An antibody Fv against a Pseudoxanthomonas acyl carrier protein

The starting design was an antibody Fv that sat across the helices and adjoining loops of an acyl carrier protein from Pseudoxanthomonas. Every structure and outcome described here was computed, and none came from a binding experiment.

Target sequence: MNEKDRILDRLRTMLQERFDADPNQVTEETKLSQLGVDSILMADMMIDIESDLDFTFKTLDLPKNPSVGDVVRLIQESMQPAG

Starting design: VH: DVQLQESGPSLVKPSQTLSLTCSVTGDSVARKIWSWIRKFPGNRLEYMGFVYRSDITFYNPSLKSRISITRDTSKNQYYLDLNSVTTEDTATYYCANRHLEYWGQGTLVTVSA VL: DIVLTQSPATLSVTPGNSVSLSCRASQSVMRSLHWYQQKSHESPRLLIKYAKYLESGIPSRFSGSGSGTDFTLSINSVETEDFGMYFCQQDFLMQYTFGGGTKLEIK

In silico complex, binder last:
């Protein structure tokens, strides 16, 4: 199981618990707005993501109407060593 | 396995500062959110605040300028300071993690002349 | 401040019977409502997170439902070990409040 799959599984669990999203229907293309996650709720969730996965976001630069895949990419970019 | 343990005095005089320590094992104080909660006589619970990485804090507005939550990452400990206590601050004090899944066993602090 | 109102304050039950405990929020907390049990001389124990998800190690006779402002904790076939205090707690948008508690006691 690779890093991307682990991150996606953790996000699916978080979205299931907080927003009642069916993890079997959450893909990288899924828009967070489709799950009821607005910008305020997303900011709150990002704090929990940092704590749960034990890292710090390098940037909070997300496109308008972000997808789950956009969040996964941001997490992966933030976990990469600087060197 | 995460374990938390409170320590500090059981008796504090009015107008003094109540100071408690939480020792954490099995997880890192340095990068996660760590909380203080208290339970008054009569079973009322109050969330007091948390400390997070970079010494970011949140404090319950009811406690405003009286509360300080700090940490020492080299000892894997975090601390509660509550200033200017009165008998109404008599409570059992708990430390806990971000989502209140793991709690210390609690320490009773009595504020009495 | 979001106020959580628990009812009833005390609930007397004969073991084997089922009960429901109510928690109502003064404004929507969405699904960010959690249930705790606290027995005498013990620390609170998380039972249910996000209104309905049973914490690991908690017996299946416990269940939760609700969202928004109205929440219910149900205990199917109460056992003698279940007597004690029950608290709801919300952490919507990092604002933490507790309900006043329901005491579950033997009839």
């Amino acid at each position: 199981m690779n890093e991307k799959d682990r991150i996606l599984d953790r996000l699916r669990t978080m979205l299931q618990e907080r927003f009642d999203a069916d993890p079997n229907q959450v893909t990288e293309e899924t828009k967070l707005s489709q799950l009821g996650v607005d910008s305020i709720l997303m900011a709150d969730m990002m704090i929990d993501i940092e704590s749960d996965l034990d890292f710090t976001f390098k940037t909070l630069d997300l496109p308008k109407n972000p997808s789950v895949g956009d969040v996964v990419r941001l997490i992966q970019e933030s976990m990469q060593p600087a060197g | 396995d995460v374990q938390l343990q409170e320590s500090g005095p059981s008796l504090v005089k009015p107008s003094q500062t109540l100071s408690l320590t939480c020792s954490v094992t099995g997880d890192s104080v340095a990068r996660k959110i760590w909380s203080w909660i208290r339970k008054f006589p009569g079973n009322r619970l109050e969330y007091m605040g948390f400390v997070y990485r970079s010494d970011i804090t949140f404090y319950n507005p009811s406690l405003k300028s009286r509360i300080s939550i700090t940490r020492d990452t080299s000892k894997n400990q975090y601390y509660l300071d509550l200033n200017s206590v009165t008998t109404e601050d008599t409570a059992t004090y708990y430390c806990a993690n971000r989502h209140l899944e793991y709690w210390g066993q609690g320490t009773l602090v009595t504020v009495s002349a | 401040d979001i106020v959580l109102t628990q009812s009833p304050a005390t609930l007397s039950v004969t073991p084997g019977n089922s009960v429901s405990l109510s928690c109502r929020a003064s404004q929507s907390v969405m699904r960010s409502l959690h249930w705790y049990q606290q027995k005498s001389h013990e620390s609170p124990r998380l039972l249910i997170k996000y209104a309905k998800y049973l914490e690991s190690g908690i017996p299946s006779r416990f269940s939760g439902s609700g969202s928004g402002t109205d929440f219910t904790l149900s205990i199917n076939s109460v056992e003698t070990e279940d007597f004690g205090m029950y608290f709801c707690q919300q952490d919507f948008l990092m604002q933490y409040t507790f309900g006043g508690g329901t005491k579950l006691e033997i009839k």

Residues are numbered sequentially along each chain, without antibody-specific conventions. Heavy-chain R31, R53 and R98 formed salt bridges with target D54, E50 and D48, respectively, while heavy-chain Y52 rested against target I47 and hydrogen-bonded to E50. Light-chain CDR-L2 covered the target's Q16 to D20 stretch, with framework K49 pairing with target E17. Light-chain M30 touched target F19 and L41, and CDR-L3 met target I40, L41 and D44.

Round 1. Light-chain R31S and Y50K together made the modelled interaction much weaker than that of the incumbent, the best design so far. R31 had lain against target D20, and Y50 against target E17 and R18. The variant could not be placed reliably, so its contacts were unknown. Losing a long side chain and a ring may have left this stretch poorly covered.

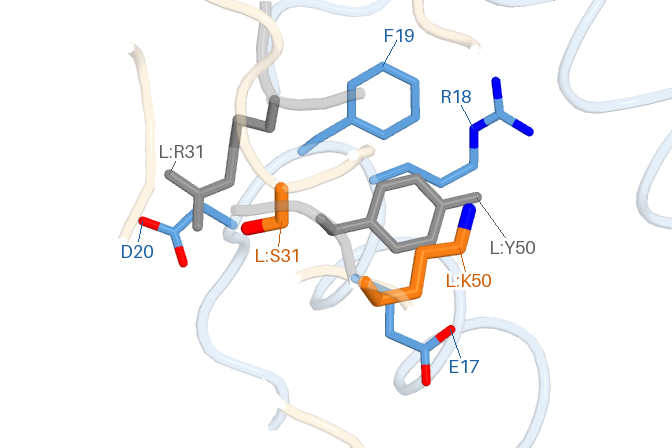
Light-chain R31S and Y50K near target E17 to D20, with old side chains gray, new ones orange and target residues blue. Only one of the repeated predictions is pictured each time, with dashes for its possible hydrogen bonds; the text follows the consensus of the predictions, so the two can differ.

Round 2. With light-chain Y53M and M94G, the predicted interaction weakened sharply. Y53 had covered target Q16 and E17, hydrogen-bonding to the Q16 backbone and to D20, while M94 had rested on target D44. No dependable binding mode emerged. Methionine lacks tyrosine's hydroxyl and glycine has no side chain, so either swap could have been responsible.

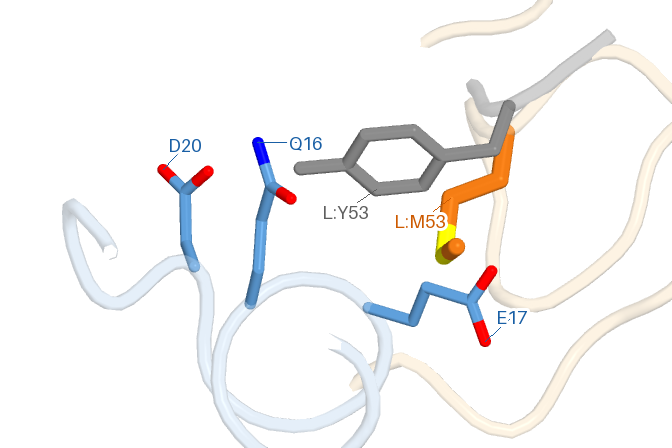
Light-chain Y53M near target Q16, E17 and D20, with the variant overlaid on the earlier pose.

Round 3. Light-chain K52H and Y53Q also left the modelled interaction far weaker. Both original residues had engaged target D20, K52 through a salt bridge and Y53 through a hydrogen bond. The variant's position was uncertain, but histidine, shorter and mostly uncharged, was probably a poor substitute for lysine beside an aspartate.

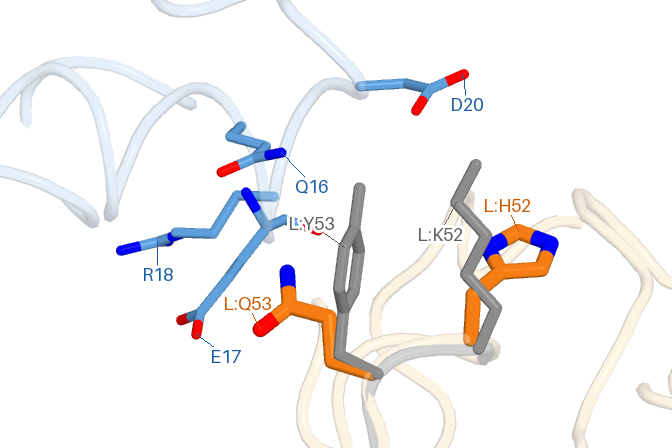
Light-chain K52H and Y53Q near target Q16, E17, R18 and D20, with the variant superimposed on the earlier pose.

Round 4. Swapping in light-chain Y50Q and Y53N produced a much weaker computed interaction. The tyrosines had together covered target Q16, E17 and R18, and without them no trustworthy arrangement was found. Amides can hydrogen-bond, but they lack the broad faces that aromatic rings offer to long polar side chains.

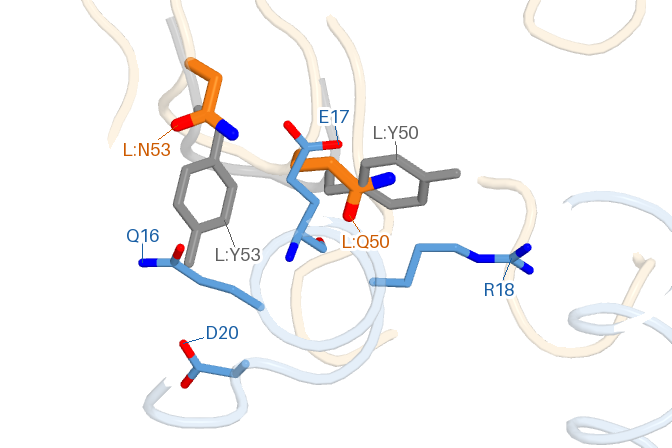
Light-chain Y50Q and Y53N beside target Q16, E17, R18 and D20.

Round 5. Heavy-chain S54G left the modelled interaction essentially unchanged. Neither serine nor glycine at this CDR-H2 position made lasting contact with the target, which probably explained the indifference. The starting design remained the incumbent.

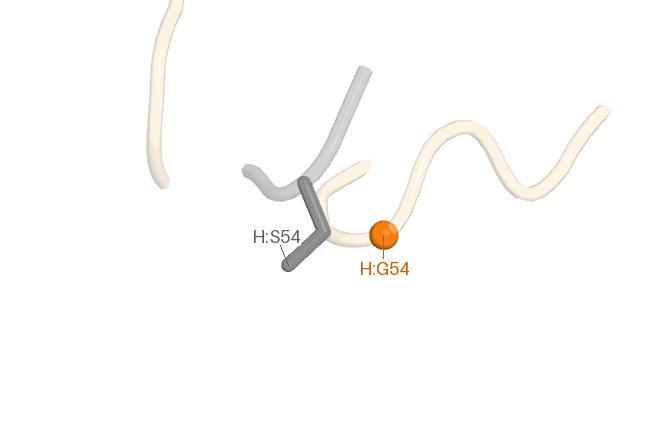
Heavy-chain S54G, with no target residue close enough to be drawn.

Round 6. Heavy-chain K32L with light-chain Y50H weakened the predicted interaction. K32, in CDR-H1, had only grazed target S51, whereas Y50 had lain along target E17 and R18. The variant's placement was unreliable. The smaller ring or the loss of positive charge near an acidic surface might have mattered.

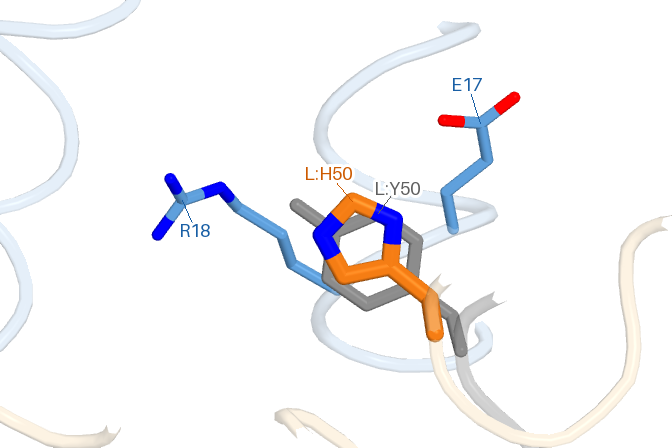
Light-chain Y50H beside target E17 and R18.

Round 7. Under heavy-chain K32F and light-chain K52P, the modelled interaction became far weaker. The swaps replaced the lysine that brushed target S51 and the one that paired with target D20, and no convincing pose resulted. Proline could not supply that salt bridge and might have distorted CDR-L2, although the bulky phenylalanine could have contributed too.

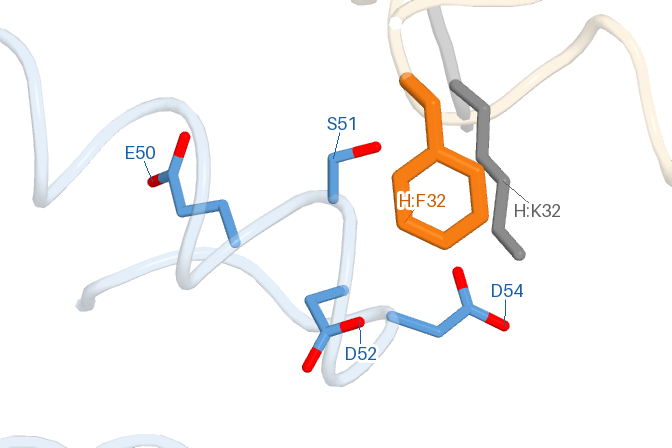
Heavy-chain K32F near target E50, S51, D52 and D54, with the variant overlaid on the earlier pose.

Round 8. Heavy-chain R31Q and R98Y greatly weakened the computed interaction. These arginines, in CDR-H1 and CDR-H3, had paired with target D54 and D48, respectively. With neutral residues in their place the Fv had no well-defined position, suggesting that this acidic face needed positive partners.

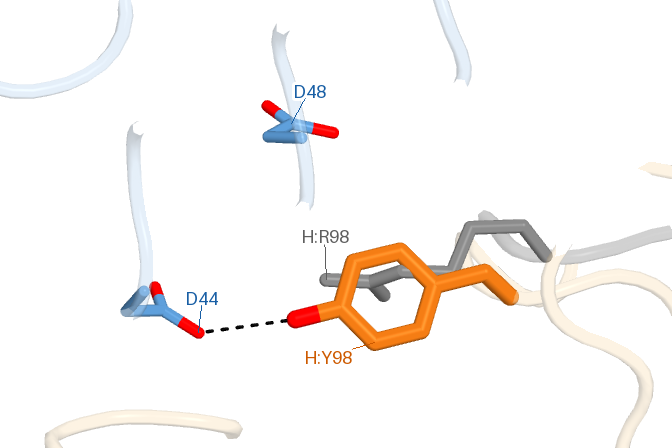
Heavy-chain R98Y beside target D44 and D48.

Round 9. Light-chain M30R and R31Y made the modelled interaction stronger, and this variant became the incumbent. In CDR-L1, M30 had touched target F19 and L41; R30 instead lay against target G36 and hydrogen-bonded to the backbone of L35 and G36. R31 had met only target D20, whereas Y31 spread over R18, F19 and D20. Light-chain Y50 also gained a hydrogen bond to target R18. Arginine suits exposed backbone carbonyls and tyrosine offers broad coverage, but the gain could not be divided between them.

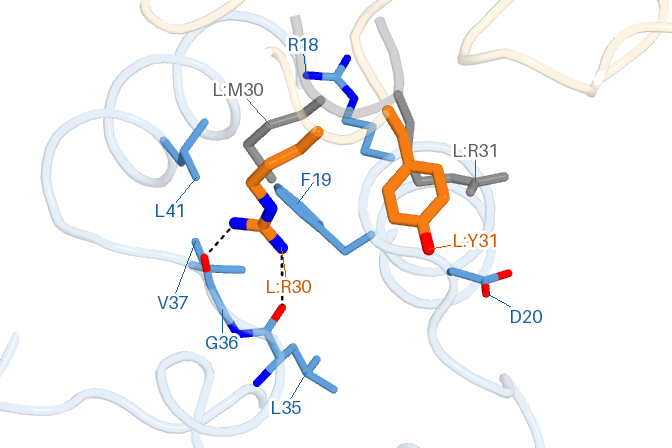
Light-chain M30R and R31Y among target R18, F19, D20, L35, G36 and L41.

Round 10. Heavy-chain R53S gave a weaker predicted interaction than the new incumbent. From CDR-H2, arginine had formed a salt bridge with target E50 and leaned on T56, while serine kept no persistent contact. It was probably too short to reach this part of the target.

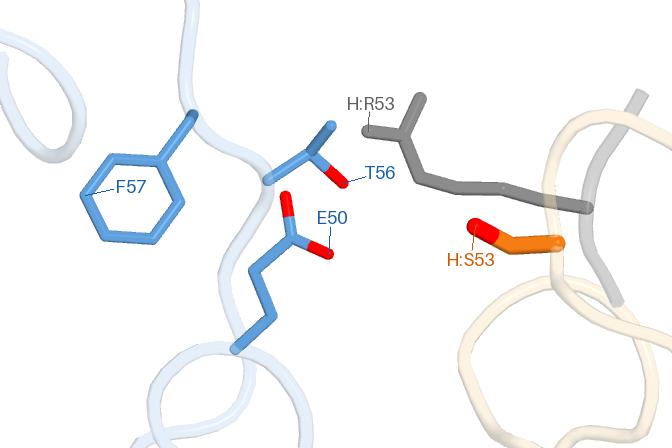
Heavy-chain R53S near target E50, T56 and F57.

Round 11. With heavy-chain R98F and light-chain R30I, the modelled interaction was much weaker. In the incumbent, R98 had bridged target D44 and D48 and touched I47, while R30 had bonded to the target's L35 and G36 backbone. The Fv now sat differently, with F98 against target I40 and A43 and I30 merely skimming target S33 and G36. Nonpolar side chains could not reproduce the polar contacts that had presumably set its position.

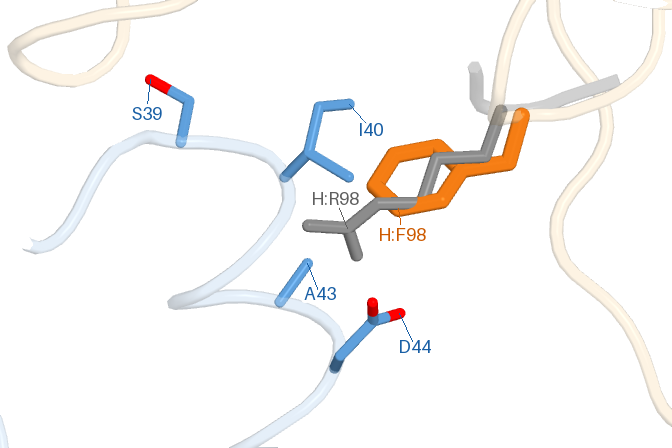
Heavy-chain R98F near target S39, I40, A43 and D44, with the old binder overlaid on the new pose.

Round 12. Light-chain R30K and Y53E weakened the predicted interaction severely. R30 had held the target's L35 and G36 backbone, and Y53 had rested on target E17. The new contacts could not be established with confidence. Lysine kept the charge but lacked arginine's forked hydrogen-bonding group, and the glutamate may have been repelled by target E17.

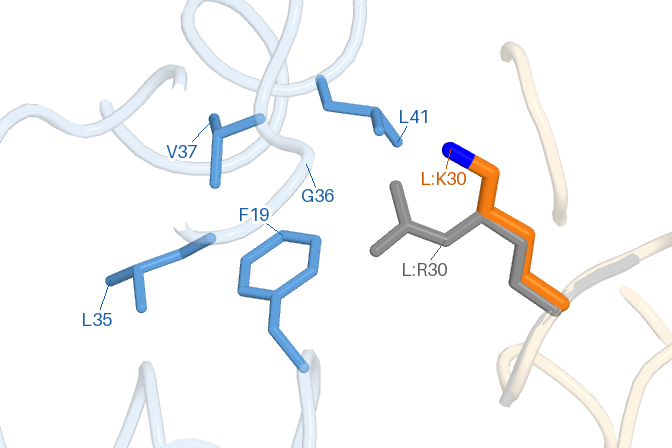
Light-chain R30K near target F19, L35, G36 and L41, with the variant superimposed on the earlier pose.

Round 13. Heavy-chain R53K with light-chain K52R strengthened the modelled interaction, and both were carried forward. K53 gave up the salt bridge to target E50 but stayed against T56, hydrogen-bonding to it and to the target's F55 backbone. R52 kept the salt bridge to target D20 and added hydrogen bonds to the backbone of Q16 and E17. Both swaps preserved charge while finding backbone partners, and either might have driven the gain.

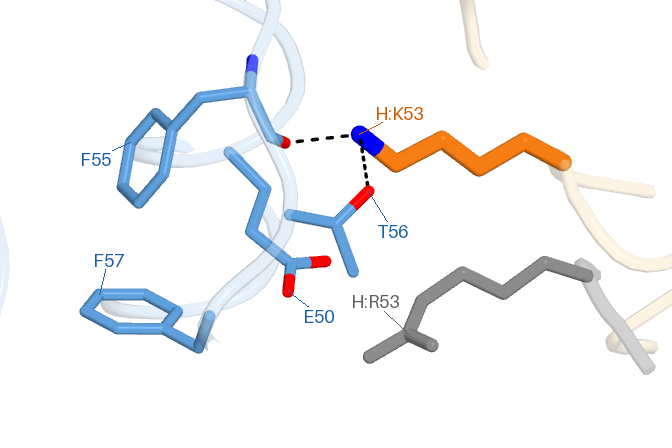
Heavy-chain R53K beside target E50, F55, T56 and F57.

Round 14. Heavy-chain R98Q alone made the computed interaction far weaker. Salt bridges to target D44 and D48 gave way to a hydrogen bond with D48. Elsewhere, heavy-chain D27 came close to the like-charged target D54, and hydrogen bonds were lost from heavy-chain K53 to target T56 and from light-chain R30 to the target's L35 backbone. Together with the earlier aromatic swaps, this suggested that position 98 needed a positive charge.

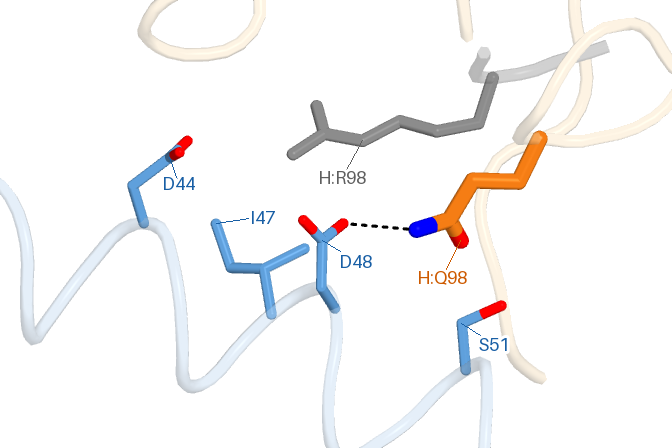
Heavy-chain R98Q beside target D44, I47, D48 and S51.

Round 15. Light-chain Y31W made no appreciable difference to the modelled interaction, so tyrosine stayed. Tryptophan covered the same target residues, R18, F19 and D20, but lacked the hydrogen bond that tyrosine made to D20 in the incumbent. Aromatic coverage seemed to matter more than that bond.

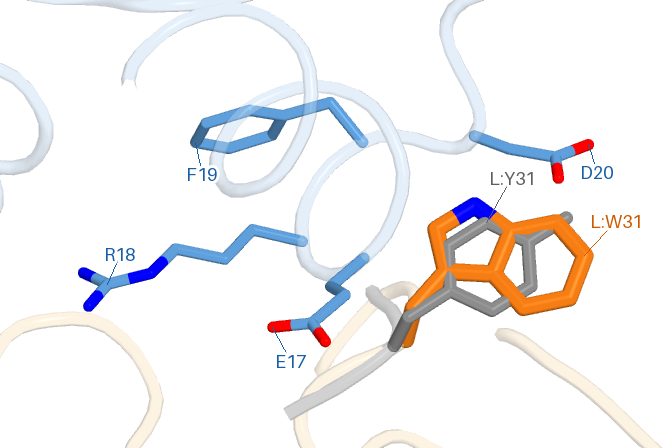
Light-chain Y31W beside target E17, R18, F19 and D20.

Round 16. After heavy-chain Y52L, the predicted interaction grew stronger, and the swap was kept. Tyrosine had rested on target I47 and S51, hydrogen-bonding to E50 and the S51 backbone, whereas leucine only brushed I47. Light-chain R30 also lost its bond to the target's L35 backbone. The contacts did not explain the improvement.

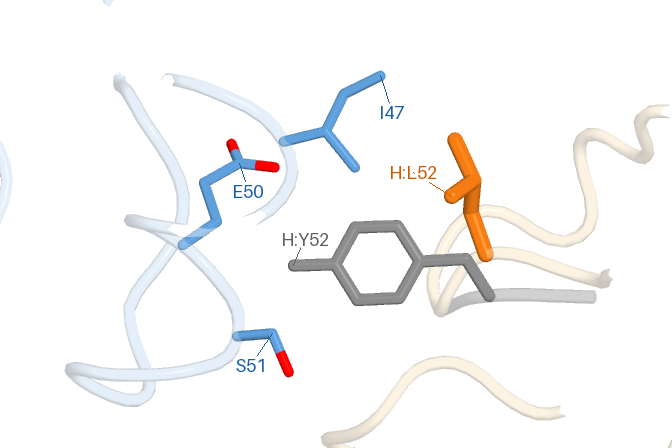
Heavy-chain Y52L near target I47, E50 and S51.

This last incumbent was the best design overall, with a confidently modelled interface and a far stronger predicted interaction than the start. It carried heavy-chain Y52L and R53K and light-chain M30R, R31Y and K52R.

Final design: VH: DVQLQESGPSLVKPSQTLSLTCSVTGDSVARKIWSWIRKFPGNRLEYMGFVLKSDITFYNPSLKSRISITRDTSKNQYYLDLNSVTTEDTATYYCANRHLEYWGQGTLVTVSA VL: DIVLTQSPATLSVTPGNSVSLSCRASQSVRYSLHWYQQKSHESPRLLIKYARYLESGIPSRFSGSGSGTDFTLSINSVETEDFGMYFCQQDFLMQYTFGGGTKLEIK

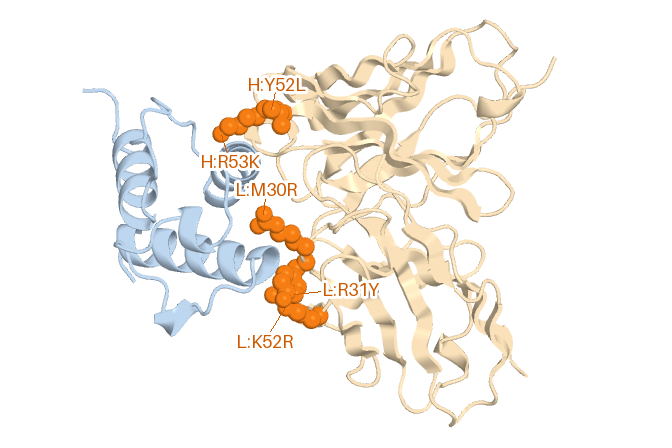
The final complex, with the target pale blue, the binder pale orange and side chains that differ from the start as orange spheres.

Against this target, the predictions favored positive side chains facing acidic residues and exposed backbone. The clearest case was heavy-chain R98 at target D44 and D48. Heavy-chain position 53 appeared to need a long basic residue reaching target T56, though the E50 salt bridge was dispensable. Evidence from paired swaps also supported heavy-chain R31 at target D54, light-chain R30 at the G36 backbone and light-chain R52 at D20.

The predictions also favored aromatic cover over target E17 to D20, with tyrosine or tryptophan at light-chain 31 and tyrosines at light-chain 50 and 53, although those two were never changed alone. Heavy-chain 52 did better with leucine than tyrosine. Heavy-chain I33 and H99 met target I47 and D48, respectively, and light-chain F92 and L93 gave nonpolar cover to target L41, all untested. The changes to avoid were neutral residues at heavy-chain 98, a short side chain at heavy-chain 53 and, less certainly, removing the CDR-L2 tyrosines or placing an acid beside target E17.